# Shaping a minibinder against a DUF4440 protein

The target was a bacterial DUF4440 domain-containing protein, possibly one domain of a longer chain. Its site comprised a helix, neighboring loops and the face of several strands.

Target sequence: MTKAQWAAGMKDPTNVAAQSKDMADDYTEFNAQFATRLDGKEMNSRLAEASAKDASRGIAAEMTNPKVQVYNGDVAILTYNYVGMTRDKDGKTEPNRAKSTRVYVKKGDKWMLVHANFAADPLPKD

Starting binder, 74 residues: MIEKYKKYFDEEVVEKLEKYFDIIKERYKGNEELAEVLSEILLKEALVLSKYTDDPETYDKVFKKLLNFPFIRH

In silico complex, binder last:
């Protein structure tokens, strides 16, 4: 519980600026939207900031089923099931889901995000 | 931009890349930073796919996902 609370307190999934604050310069990300790895804090920040100007948005987000694993006192792995909603420009809402992994490395008093994988979590079809 | 990489792609894939570069430019006119970063990602996606497929329909399906906004870190 304490580790999960601490790791959860280090991030805010709804604030682009806060998300970038404690991100490592060599951060890497897999996101189900893209078929390649996103390399570096700078590219990821350009994408996030530019996309925030332009569109539909997340209107709900929840980190469910969180777990934190800490190794060597300075590496943390946060996993959870993301559940949320987006609204497009026409007001249509859609659920979105992910199987999420975030990896942090401690630098001084701060846990820096060094990697994330936001894997697709589609609902089963009939 | 694509001229340097044409030797890595079949002609049909090159046509898909050019199509989506144009789609990105037109769709995000007025937000050139977004168009630029998406075009960079599009090329990287094509390079990854070239290791596994030369089916242009597969490229089309993947490239369409690049336009699924909003971009969200889940």
């Amino acid at each position: 519980m304490t580790k999960a609370q601490w790791a959860a307190g280090m991030k805010d999934p709804t604030n682009v600026a806060a998300q970038s604050k404690d991100m490592a310069d060599d951060y890497t990300e897999f996101n189900a939207q893209f078929a390649t790895r996103l390399d570096g804090k700078e590219m990821n920040s350009r994408l996030a900031e530019a996309s925030a100007k332009d569109a539909s948005r997340g209107i709900a987000a929840e980190m469910t089923n969180p777990k934190v694993q800490v190794y060597n006192g300075d590496v943390a792995i946060l996993t959870y099931n993301y559940v949320g909603m987006t609204r497009d420009k026409d007001g249509k809402t859609e659920p979105n889901r992910a199987k999420s992994t975030r990896v942090y490395v401690k630098k001084g008093d701060k846990w820096m995000l060094v990697h994330a994988n936001f894997a697709a979590d589609p609902l089963p079809k009939d | 931009m694509i001229e340097k990489y044409k030797k890595y792609f079949d002609e049909e894939v090159v046509e898909k890349l050019e199509k989506y570069f144009d789609i990105i430019k037109e769709r995000y006119k007025g937000n050139e930073e977004l168009a630029e970063v998406l075009s960079e990602i599009l090329l990287k996606e094509a390079l990854v796919l070239s290791k596994y497929t030369d089916d242009p329909e597969t490229y089309d399906k993947v490239f369409k996902k690049l336009l699924n906004f909003p971009f969200i870190r889940h």

Binder helices 2 and 3 lay against the target helix and the loop around target F34, while the binder's tail reached the strands. All structures and binding outcomes were computed, not measured. Residues below belong to the binder unless assigned to the target.

## 1. Positions 31, 34 and 70

This variant changed N to A at position 31, L to G at 34 and P to Y at 70. N31 and L34 had contacted target A50, and P70 target S56, R57 and T86. Computed binding went down sharply. No reliable pose emerged, though glycine may have destabilized helix 2. The start remained the running best.

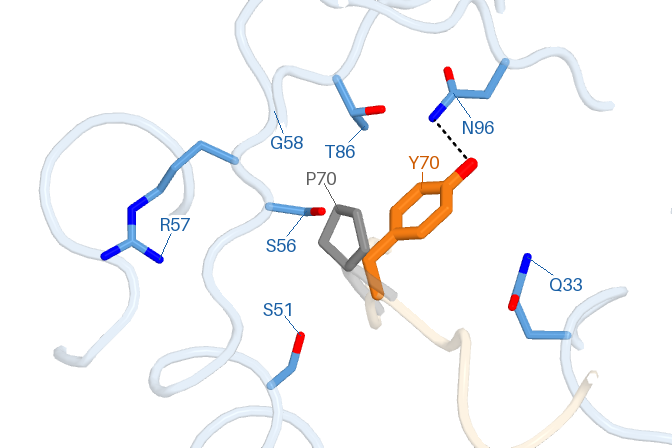
P to Y at position 70 near target S56, R57 and T86, with the old side chain gray, the new orange and target residues blue. In every panel, a dashed line is a polar contact in that particular model; the text follows the consensus of the predictions, so the two can differ.

## 2. Positions 36, 45 and 62

The replacements were E to D at position 36, E to K at 45 and V to I at 62. E45 had hydrogen-bonded to the backbone of target A35; the others made marginal contact. Predicted affinity was far lower, and the variant was dropped. Its pose was uncertain, but lysine's inability to accept a hydrogen bond may have mattered.

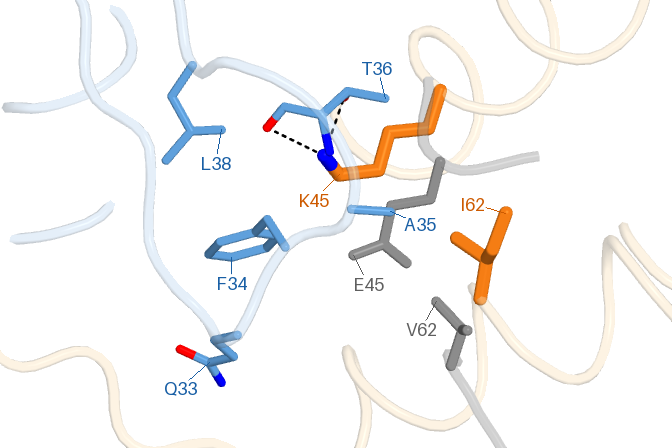
E to K at position 45 and V to I at 62, near target A35 and T36.

## 3. Positions 31, 33, 38 and 74

Next came N to T at position 31, E to V at 33, L to V at 38 and H to V at 74. N31 had hydrogen-bonded to target A50, L38 touched target F34, and H74 rested on the target strands. The set was predicted to weaken binding greatly and was discarded. Without a dependable pose, the cause remained unclear.

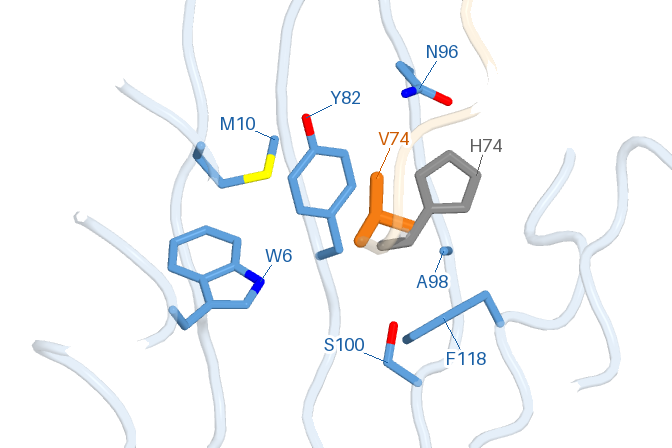
H to V at position 74, near target Y82, A98 and F118.

## 4. Positions 28 and 65

This variant paired Y to F at position 28 with K to R at 65. Y28 had grazed target D54, and K65 hydrogen-bonded to the backbone of target A32. Computed binding went up, giving a new running best. R65 bonded to the backbones of both target A32 and Q33, while F28 stayed peripheral. Arginine's additional hydrogen-bond donors probably suited this loop, although neither replacement was tested alone.

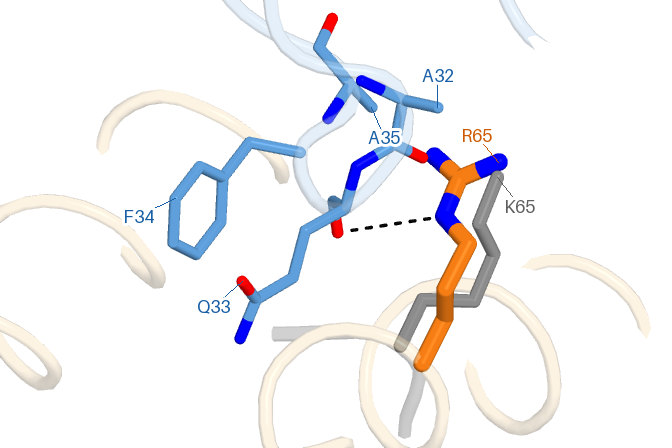
K to R at position 65, beside target A32 and Q33.

## 5. Positions 36, 40 and 66

The changes were E to Y at position 36, E to D at 40 and L to K at 66. E40 had formed a salt bridge with target R46, and L66 contacted target Q33 and F34. Predicted affinity was much lower, so variant 4 stood. D40 lost the bridge, perhaps through shorter reach, and K66 placed a possibly unwelcome charge near the nonpolar ring of target F34.

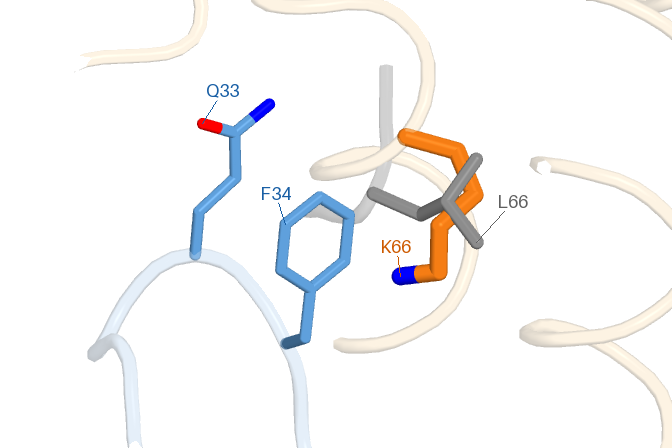
L to K at position 66, beside target Q33 and F34.

## 6. Positions 44 and 66

Here K to Q at position 44 accompanied L to T at 66. K44 had touched target T36 and M43, and L66 target Q33 and F34. Computed binding was essentially unchanged, and variant 4 stayed. Q44 still met target T36 and T66 kept both partners, suggesting that uncharged polar residues were tolerated.

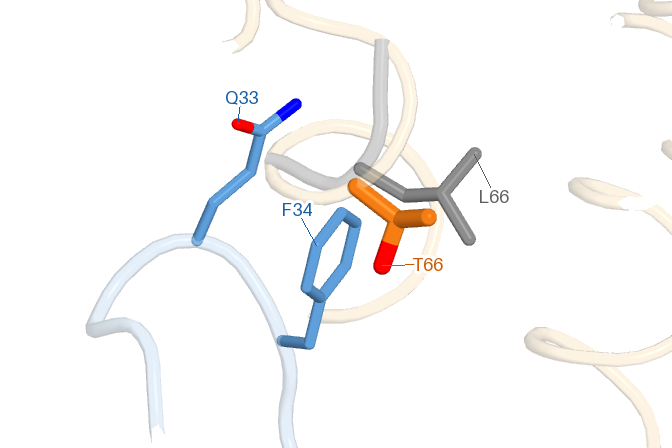
L to T at position 66, beside target Q33 and F34.

## 7. Positions 28, 36 and 74

This variant combined F to H at position 28, E to Q at 36 and H to L at 74. Only H74 had made substantial contact, including with target Y82, A98 and F118. The combination was expected to hurt and was set aside. L74 preserved those contacts, but L34 and F69 left target S51, and V48 left target T36, suggesting an indirect cost.

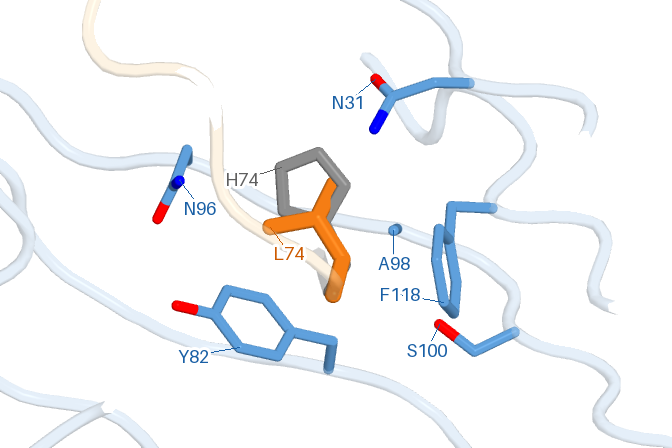
H to L at position 74, against target Y82, A98 and F118.

## 8. Positions 33, 40, 72 and 73

The replacements were E to Q at position 33, E to K at 40, I to V at 72 and R to K at 73. E33, E40 and R73 had formed salt bridges with target K53, R46 and E29, respectively; the I72 backbone bonded to target N31. Computed binding fell far below that of variant 4, which was retained. The bridges disappeared, a plausible cause, and V72 bonded to target N96 instead.

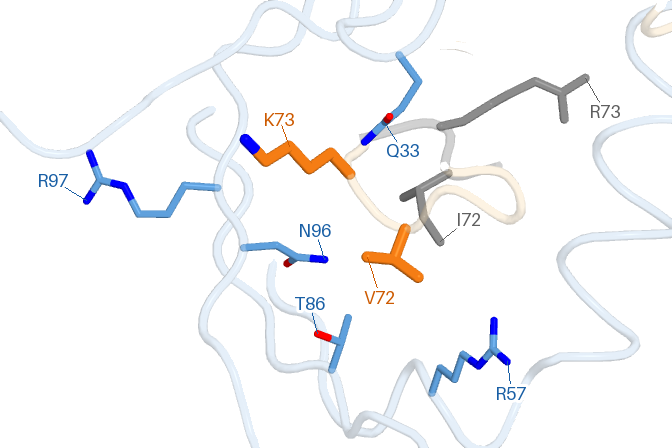
R to K at position 73 and I to V at 72 near target Q33 and N96, with the old binder overlaid on the new pose.

## 9. Positions 44, 69, 70 and 73

Next were K to Q at position 44, F to Y at 69, P to K at 70 and R to H at 73. F69 had touched target S51 and D54, P70 target S56, R57 and T86, and R73 target E29, N44 and F118. Predicted affinity was higher, and this became the running best.

Y69 now lay against target Q33, F34 and L47, the K70 backbone bonded to target Q33, and H73 reached target W6 and G9. The rearranged tail apparently outweighed the lost salt bridge to target E29, though no single replacement could be credited.

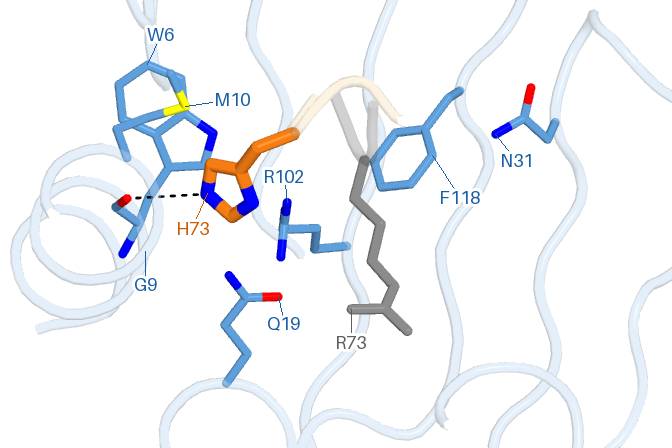
R to H at position 73, near target W6, G9 and F118.

## 10. Positions 17, 66 and 72

This variant changed L to I at position 17, L to T at 66 and I to S at 72. L17 had lacked steady contact, L66 touched target F34, and I72 target Y82 and N96. The set was predicted to strengthen binding and became the running best. S72 hydrogen-bonded to target N96, and the H73 backbone to target R102. A small hydroxyl side chain may have suited this polar spot; contacts at 17 and 66 were unchanged.

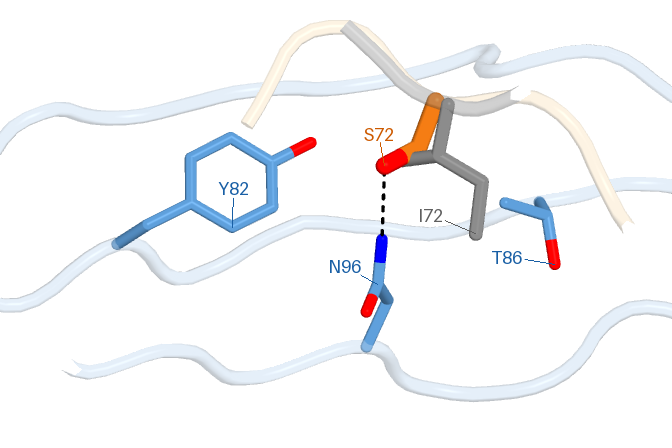
I to S at position 72, near target Y82, T86 and N96.

## 11. Positions 33, 36, 48 and 69

The changes were E to R at position 33, E to D at 36, V to E at 48 and Y to H at 69. V48 had touched target T36, and Y69 target Q33, F34 and L47. Computed binding went down, leaving variant 10 ahead. H69 traded that packing for a hydrogen bond to target S51, possibly a poor exchange, and backbone bonds from K70 and H73 vanished.

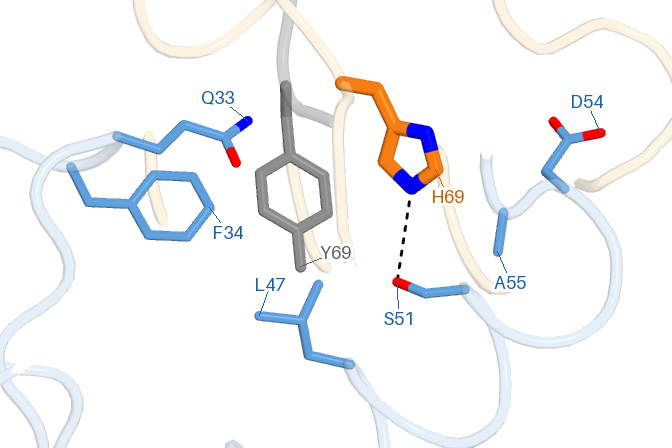
Y to H at position 69, near target F34, L47 and S51.

## 12. Positions 40 and 41

Here E to R at position 40 joined I to V at 41. E40 had paired with target R46, and I41 covered target F34 and L38. Predicted affinity was lower, so neither was kept. V41 retained its partners, but R40 put positive charge beside target R46. Repulsion was a likely cost, despite a new bridge from E36 to that arginine.

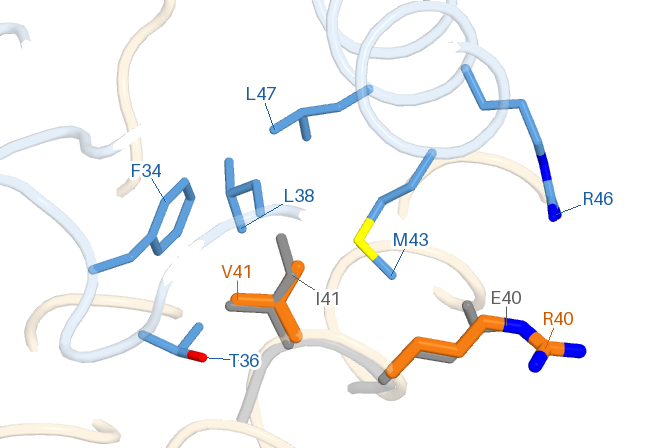
I to V at position 41 and E to R at 40, near target F34, L38 and R46.

## 13. Positions 60, 65, 69 and 74

This variant carried D to E at position 60, R to A at 65, Y to F at 69 and H to F at 74. R65 had bonded to target A32 and Q33, Y69 touched target F34, and H74 target Y82. The set was expected to hurt and was not adopted. Both phenylalanines preserved the packing, making the hydrogen bonds lost at 65 the likeliest explanation.

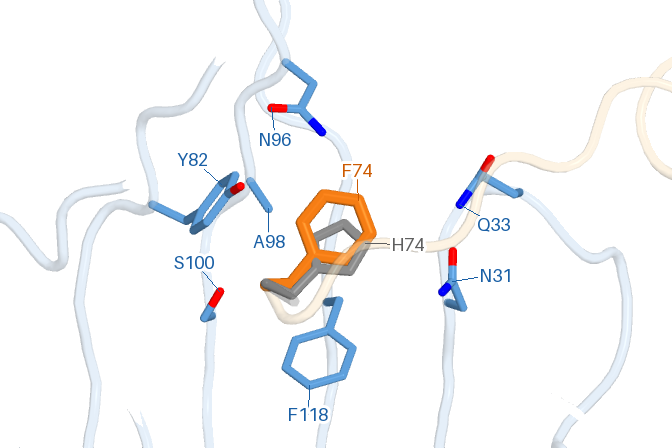
H to F at position 74, against target Y82, A98 and F118.

## 14. Positions 33, 36, 38 and 41

The replacements were E to D at position 33, E to A at 36, L to F at 38 and I to M at 41. L38 and I41 had both rested on target F34. Computed binding went down steeply, and variant 10 stood. F38 and M41 reached target L47, but N31 lost its hydrogen bond and E40 its salt bridge. The reshaped side chains may have displaced helix 2.

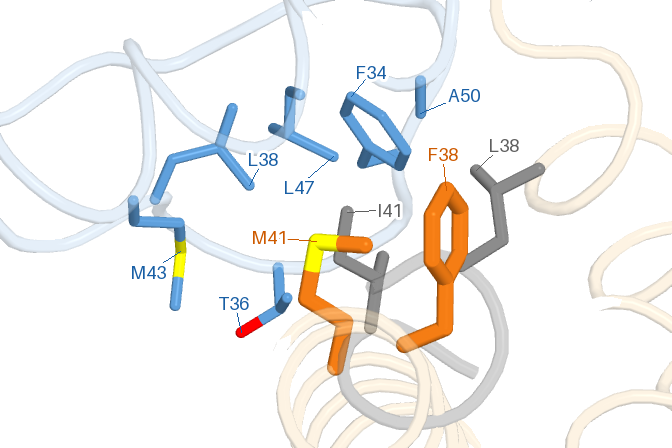
I to M at position 41 and L to F at 38, near target F34, M43 and L47.

## 15. Positions 28, 40, 70 and 71

Next came F to N at position 28, E to L at 40, K to A at 70 and F to W at 71. E40 had paired with target R46, K70 bonded to target Q33, and F71 touched target A48 and S51. Predicted affinity was lower, and the variant was dropped. W71 added a backbone bond to target G58, apparently too little to offset the interactions lost at 40 and 70.

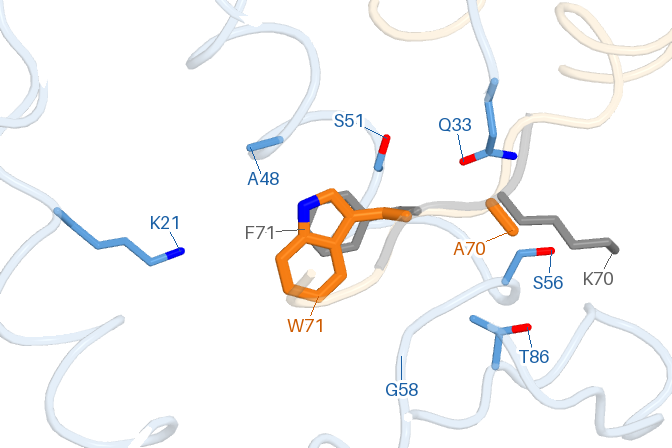
F to W at position 71 and K to A at 70, near target Q33, S51 and G58.

## 16. Positions 31, 34, 40 and 44

This variant changed N to D at position 31, L to S at 34, E to D at 40 and Q to M at 44. N31 and L34 had contacted target A50, E40 target R46, and Q44 target T36. The set was predicted to weaken binding greatly. D31 gained a salt bridge to target K53, but D40 lost contact, V37 left target L47 and L38 left target F34, suggesting that helix 2 had slipped.

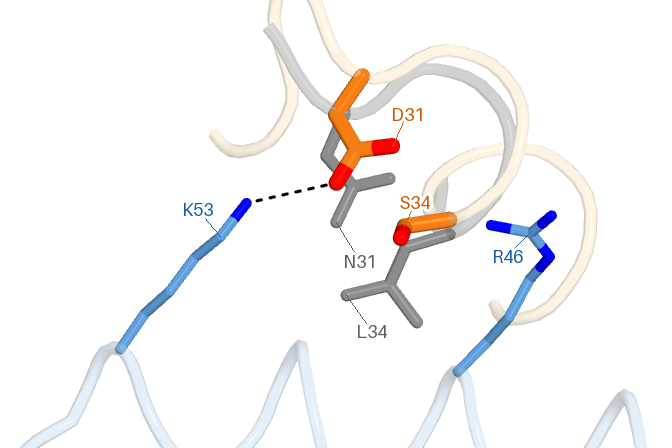
N to D at position 31 and L to S at 34 near target R46 and K53, with the old binder overlaid on the new pose.

## The resulting design

Variant 10 was the overall best, with predicted affinity far higher than the start. It carried the new residues I17, F28, Q44, R65, T66, Y69, K70, S72 and H73.

Final sequence: MIEKYKKYFDEEVVEKIEKYFDIIKERFKGNEELAEVLSEILLQEALVLSKYTDDPETYDKVFKRTLNYKFSHH

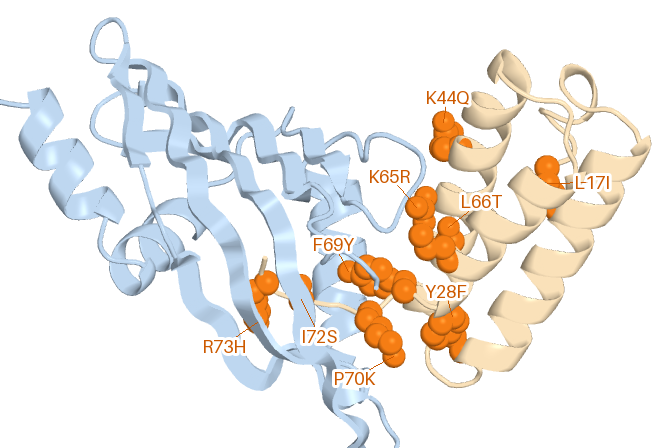
The final complex, with the target pale blue, the binder pale orange and side chains differing from the start as orange spheres.

Because replacements came in groups, individual preferences remained inferences. In and near helix 2, the predictions favored N31 for hydrogen bonding and aliphatic L34, V37, L38 and I41 over the patch around target F34, L47 and A50. They also favored glutamate at 40 to reach target R46, and at 45 to meet the backbone of target A35.

Farther along, they favored arginine at 65 against the target loop backbone, uncharged leucine or threonine at 66, aromatic rings at 69 and 71, a small hydrogen-bonding residue at 72, and histidines at 73 and 74. They disfavored combinations that shortened, neutralized or reversed the acid at 40, put lysine at 45 or 66, replaced N31 or H74, or reshaped the hydrophobic face of helix 2.